# Editing a minibinder against a TonB family protein

The surface covered by this binder consisted of a loop rich in nonpolar side chains and a neighboring helix bearing positively charged arginines. It belonged to a TonB family protein from Sphingomonadaceae, and the sequence used may be just one domain of that protein.

Target sequence: MPEQSDVVPVQAPDDKKASALAAYQSQIWARIAARKPVGLHLSGVAMVRFVVGREGELVSVELSSSSGNTALDRLALRTVRNASPFAAPPMYVERDQLIFTIPFSFH

The starting design, a helical minibinder of 86 residues: KDDALNLLERFREYEAENPEARESRKLRKLIRKANKAAKEYLVIARIVKKKGRPSKKERREYKRKSSRLQNLIVDFLWEAMEEARQ

In silico complex, binder last:
């Protein structure tokens, strides 16, 4: 066998991990966006923090910051809950990288 | 900037665009509650807007009626979207 075919570039694990996280985040965002109601206009921004488990399950979801409007806050939490379960994260993604905080607004 | 009025407008638009929503018993109940909450909200909103300096009790009632209306409309829109996907 050629020696070159057996050699993996030194940076491949770090590049692969960064690419895998970015792709997974995109999947998460897309799934949540697909569940977000359209055509609503509400003032304020809710910040939602949620944790995804190794099987893609929603481990927890909470407001990290209220919008000041309970209808928006409840809708934000409901949107994340209904986007779950997510796809199982790739094995290269560490547990502390499966904690997300996203803004919700409805303009 | 009145979120309750913005949601009420969206609620009316949705009803007009989706008359079949009245065929669902669950959605009819939410429509009835939202309509009642809308009437109550509009009464207190008119009082609060006319006074310039509404009382503490009036401000509390305004916030309560606004919140109730908004939550009912959001509940309705969410449930209607879920039923439409099935």
């Amino acid at each position: 066998m050629p020696e070159q075919s057996d050699v993996v570039p030194v940076q491949a694990p770090d590049d692969k991990k960064a690419s895998a996280l970015a792709a997974y985040q995109s999947q998460i965002w897309a799934r949540i966006a697909a569940r977000k109601p359209v055509g609503l206009h509400l003032s304020g921004v809710a910040m939602v923090r949620f944790v995804v488990g190794r099987e893609g399950e929603l481990v927890s979801v909470e407001l990290s910051s209220s919008s000041g409007n309970t209808a928006l806050d409840r809708l934000a939490l409901r949107t994340v809950r209904n986007a779950s379960p997510f796809a199982a994260p790739p094995m290269y993604v560490e547990r502390d990288q499966l904690i997300f905080t996203i803004p919700f607004s409805f303009h | 900037k009145d979120d309750a009025l913005n949601l009420l407008e969206r609620f009316r638009e949705y009803e007009a665009e989706n008359p079949e929503a009245r065929e669902s018993r669950k959605l009819r109940k939410l429509i009835r509650k939202a309509n009642k909450a809308a009437k109550e909200y509009l009464v207190i909103a008119r009082i609060v807007k006319k006074k310039g300096r509404p009382s503490k009790k009036e401000r509390r009632e305004y916030k309560r009626k606004s919140s109730r209306l908004q939550n009912l409309i959001v509940d309705f829109l969410w449930e209607a979207m879920e039923e439409a996907r099935q």

All structures and binding changes described here were computed, and none was measured in a lab. Each trial edited the best binder so far, called the incumbent. The starting design met the target with its first and fourth helices.

## Trial 1: R10I

R10, in the binder's first helix, rested against L40 in the target's loop. With isoleucine there, computed binding went down sharply. The variant could not be placed reliably on the target, so the cause is uncertain, though a short, branched side chain may lack the reach or polarity needed here.

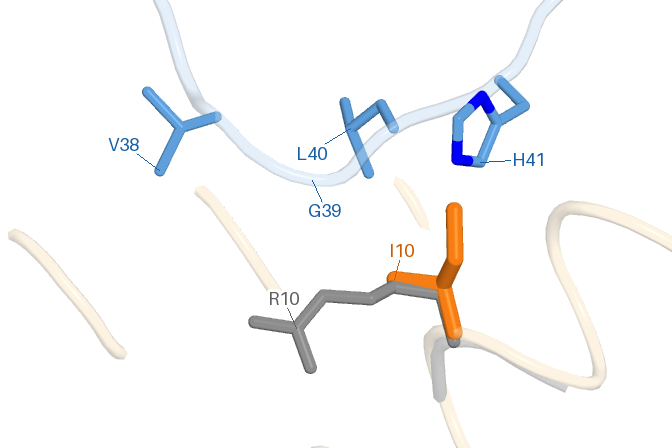
R10I laid onto the earlier pose near target G39, L40 and H41, with the old side chain gray, the new one orange and target residues blue. In every panel, a dashed line is a polar contact in that particular model; only those that persist from model to model count as bonds in the text.

## Trial 2: D75F

In the binder's fourth helix, D75 formed salt bridges with target R74 and R78. Phenylalanine was computed to be strongly unfavorable, and no dependable bound structure emerged. Removing the negative charge that paired with both arginines was the likely cost.

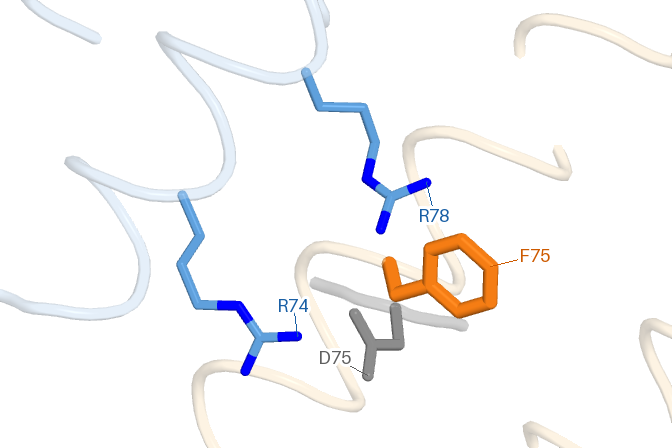
D75F beside target R74 and R78.

## Trial 3: N71D/V74W/D75E

Binder N71 hydrogen-bonded to target T70 and R74, binder V74 touched target L75, and binder D75 held the arginine pair. Changing all three sent computed binding far down. With no trustworthy pose to inspect, crowding by the tryptophan could not be separated from the effects of either acidic side chain.

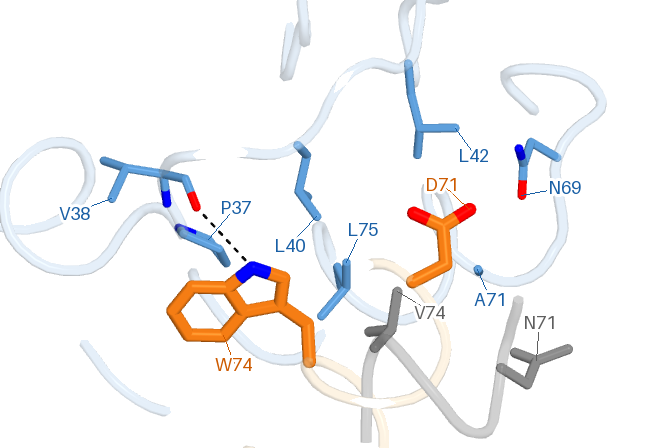
V74W and N71D near target L40, L42, A71 and L75.

## Trial 4: D75E

On its own, D75E kept the charge facing target R74 and R78 and lengthened the side chain by one carbon. It was computed to be highly unfavorable, leaving the binder's placement uncertain. Charge alone was apparently insufficient, and this edit could have accounted for the previous trial's loss.

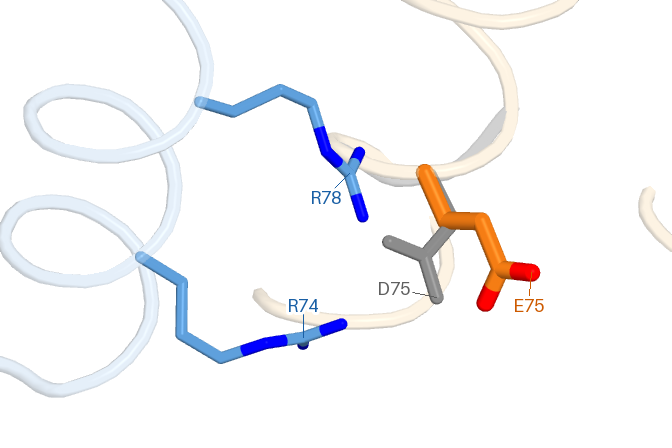
D75E laid onto the earlier pose beside target R74 and R78.

## Trial 5: D75Q

Glutamine offered a neutral amide in place of the acid bridging the same target arginines. Computed binding again went down steeply, with no reliable pose. Taken together, the replacements suggested that this position needed both the charge and the short reach of aspartate.

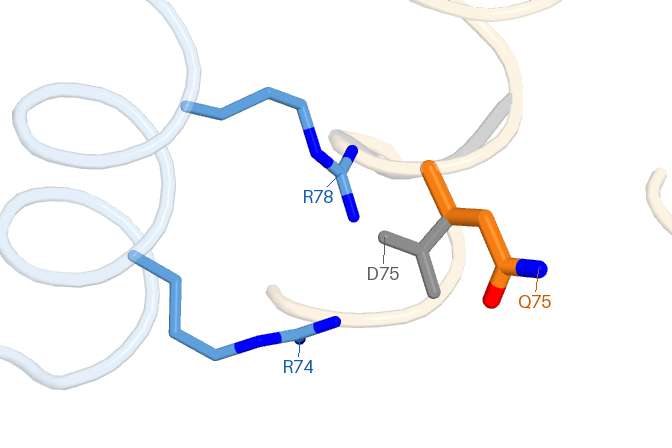
D75Q overlaid on the earlier pose, with target R74 and R78.

## Trial 6: N71I

Binder N71 lay against target R74 and hydrogen-bonded to both it and T70. Computed binding went up with isoleucine, and N71I was carried forward. The new side chain nestled against target T70, A71 and R74. Their methyl and methylene groups offer a small nonpolar patch, and covering it probably outweighed the lost hydrogen bonds.

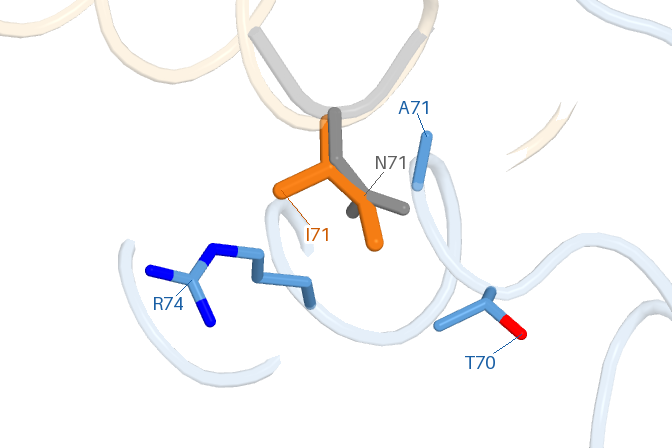
N71I with target T70, A71 and R74.

## Trial 7: D3L/N6S/W78Q

Binder D3 touched target L42 and hydrogen-bonded to S43 and N69, while binder N6 grazed target H41. The binder's W78 lay among target P37, L75, R78, T79 and N82. The combined edits were computed to be very unfavorable.

L3 kept only the contact with target L42, and S6 had no lasting partner. Q78 still reached target P37, L75 and R78 and hydrogen-bonded to T79. Losing the aspartate's hydrogen bonds or the broad tryptophan ring could explain the drop, but neither was tested alone.

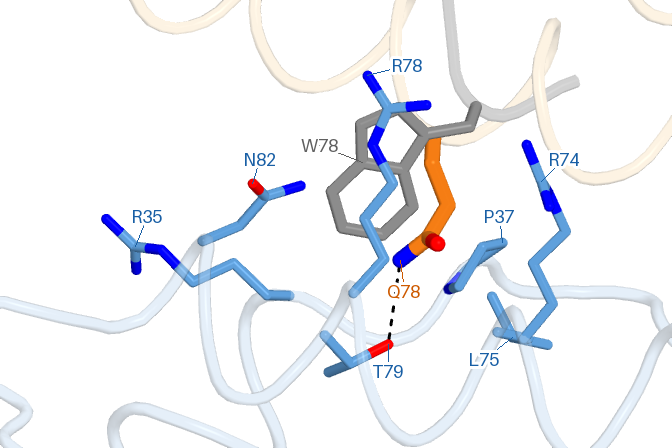
W78Q among target P37, L75, R78, T79 and N82.

## Trial 8: M81Q

M81, toward the end of the binder's fourth helix, leaned on target P37. Glutamine was computed to be favorable and joined N71I in the incumbent. It only brushed target P37 and V38, so the contacts did not explain the gain, although an amide may suit the loop's exposed backbone.

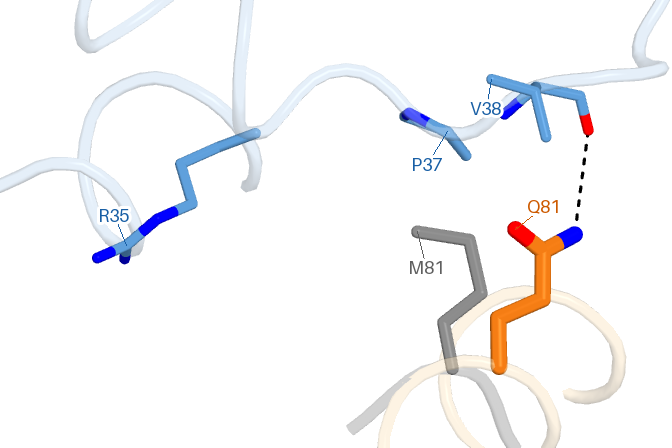
M81Q near target R35, P37 and V38.

## Trial 9: D3P/F76L/W78V

These edits replaced D3, with its hydrogen bonds to target S43 and N69, and W78, which spanned the target's loop and helix. Binder F76 had no stable target contact. Computed binding went down.

P3 merely skimmed target L42 and N69, V78 retained only target P37 and R78, and L76 stayed out of the interface. New contacts from binder R10 to target H41 and binder R85 to the target's A34 backbone apparently did not compensate.

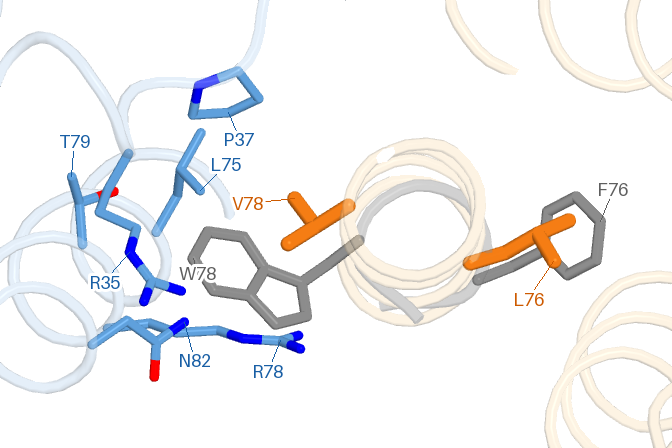
W78V and F76L, with target P37, L75, R78 and N82.

## Trial 10: D3E/R22Y/L69F

Of these binder residues, only D3 consistently touched the target, at L42, S43 and N69. The trio drove computed binding down by a wide margin. Yet E3 kept the same contacts, and neither Y22 nor F69 gained any, leaving the loss unexplained at the interface.

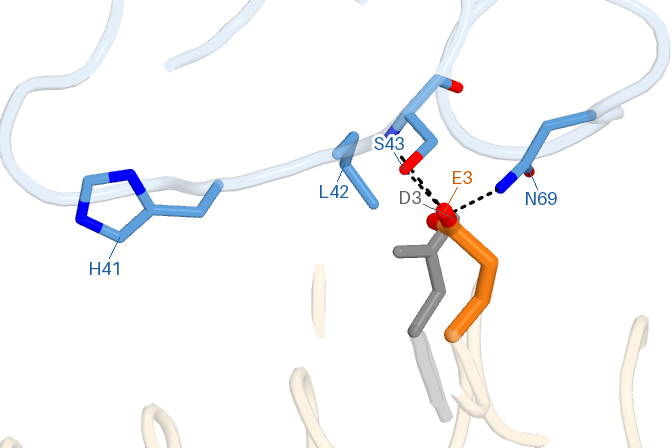
D3E beside target H41, L42, S43 and N69.

## Trial 11: L77F

Binder L77 sat against target L40. Phenylalanine left computed binding essentially unchanged, so the incumbent kept its leucine. The ring touched the same target residue, suggesting room for either nonpolar side chain.

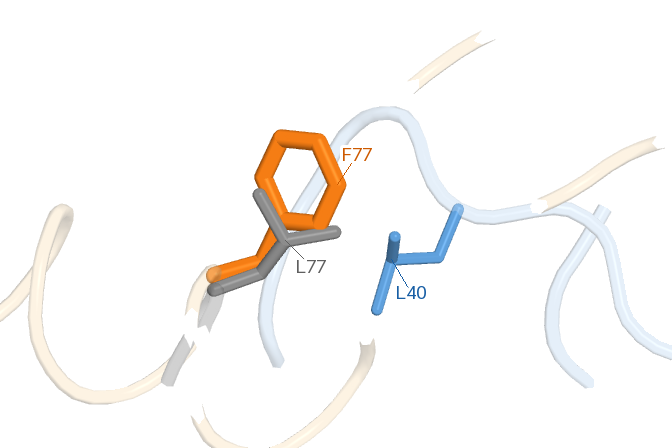
L77F next to target L40.

## Trial 12: I71Q

The incumbent's I71 covered target T70, A71 and R74. Swapping it for glutamine was computed to be unfavorable. Only the contact with target R74 remained, supporting the idea that this patch suited a branched hydrocarbon better than either amide tried there.

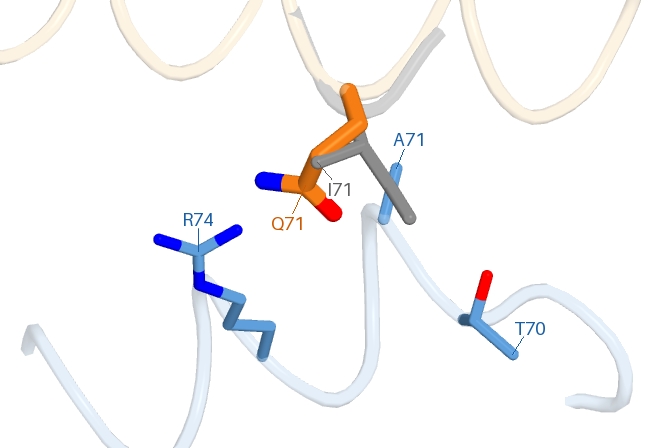
I71Q with target T70, A71 and R74.

## Trial 13: S67T/F76L/L77F

Binder S67 made glancing contact with target T70, binder F76 had no regular target partner, and binder L77 met target L40. Computed binding went up, and all three edits entered the incumbent.

T67 settled against target T70, which binder I71 no longer touched, while L76 remained outside the interface. F77 stayed on target L40, now joined by binder L7 and V74. Threonine's extra methyl group and closer packing around that leucine may have helped. Since L77F alone had been neutral, the gain seemed to require at least one of its companions.

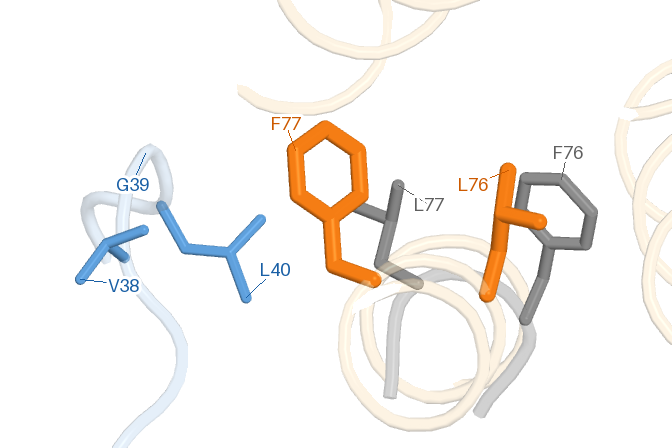
L77F and F76L, with target V38, G39 and L40.

## Trial 14: Q81Y

By now, binder Q81 lay against target P37 and V38 and hydrogen-bonded to the V38 backbone. Tyrosine was computed to be markedly unfavorable. It contacted target R35, K36 and P37 and bonded to the A34 backbone instead, while binder L7 lost target L40. The bulky ring may have disturbed the fit along the loop.

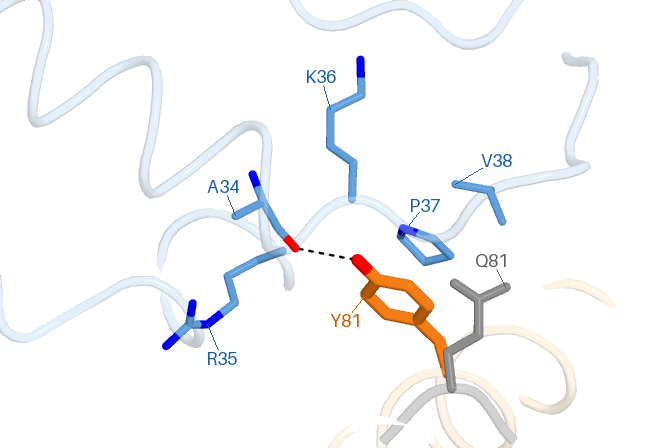
Q81Y beside target A34 through V38.

## Trial 15: R85Y

Binder R85 touched target R35, placing two positive charges close together. With tyrosine, computed binding went down a long way. Y85 found no persistent partner, and binder L7 again lost target L40. The arginine's packing may have been worth more than relief from charge repulsion.

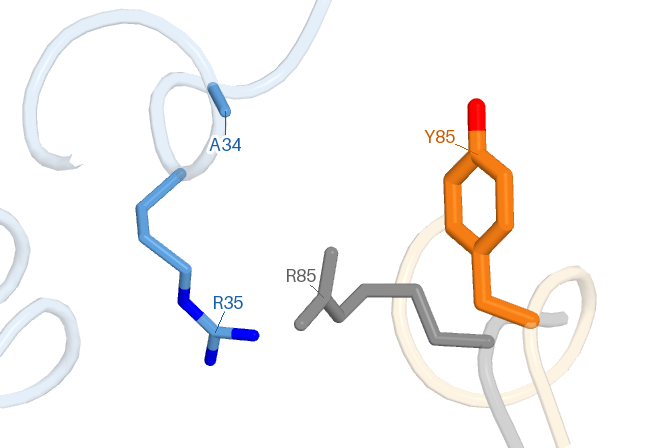
R85Y near target A34 and R35.

## Trial 16: R10F/I71E/Q81M

Binder R10 lightly touched target G39, binder I71 covered target A71 and R74, and binder Q81 held target P37 and V38. Replacing them was computed to be severely unfavorable, and no credible pose resulted. Earlier trials gave grounds to suspect each position, but this one could not apportion the loss.

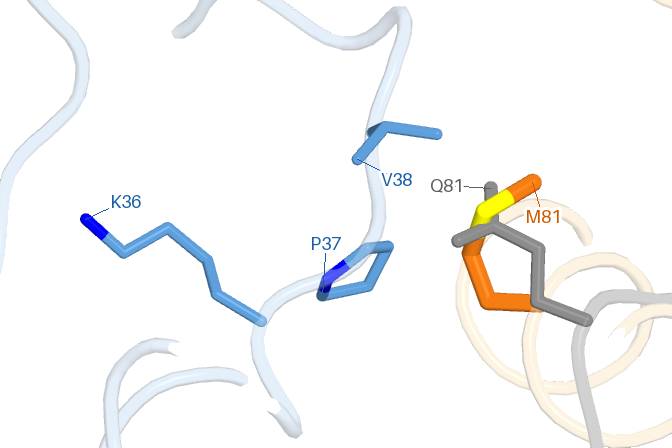
Q81M laid onto the earlier pose near target K36, P37 and V38.

## The design with S67T/N71I/F76L/L77F/M81Q

The incumbent from trial 13 was the best overall, with a confidently predicted interface and computed binding far above that of the start.

Final sequence: KDDALNLLERFREYEAENPEARESRKLRKLIRKANKAAKEYLVIARIVKKKGRPSKKERREYKRKSTRLQILIVDLFWEAQEEARQ

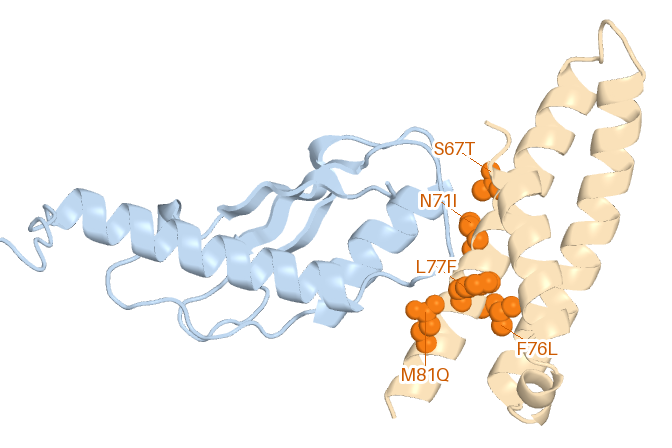
The final complex, with the target pale blue, the binder pale orange and side chains that differ from the start as orange spheres.

## What this target wants from a binder

Along the target's helix, the predictions favored aspartate at binder position 75, paired with target R74 and R78. They also favored a branched nonpolar residue at binder position 71, and the best design placed threonine at 67 against target T70. Binder E79 and E82 added salt bridges to target R78 and R35, respectively, though neither was tested.

At the loop, the favored design gathered the binder's nonpolar L7, V74 and F77 around target L40 and offered glutamine at 81 to the target's V38 backbone. Binder W78 spanned loop and helix, while binder D3 hydrogen-bonded to target S43 and N69. Both looked worth keeping, although they were only changed alongside other residues.

The predictions argued against lengthening or neutralizing binder D75, putting an amide at 71, or placing tyrosine at 81 or 85. They also favored keeping binder R10 and R85, whose modest contacts gave little warning of how far computed binding would fall without them.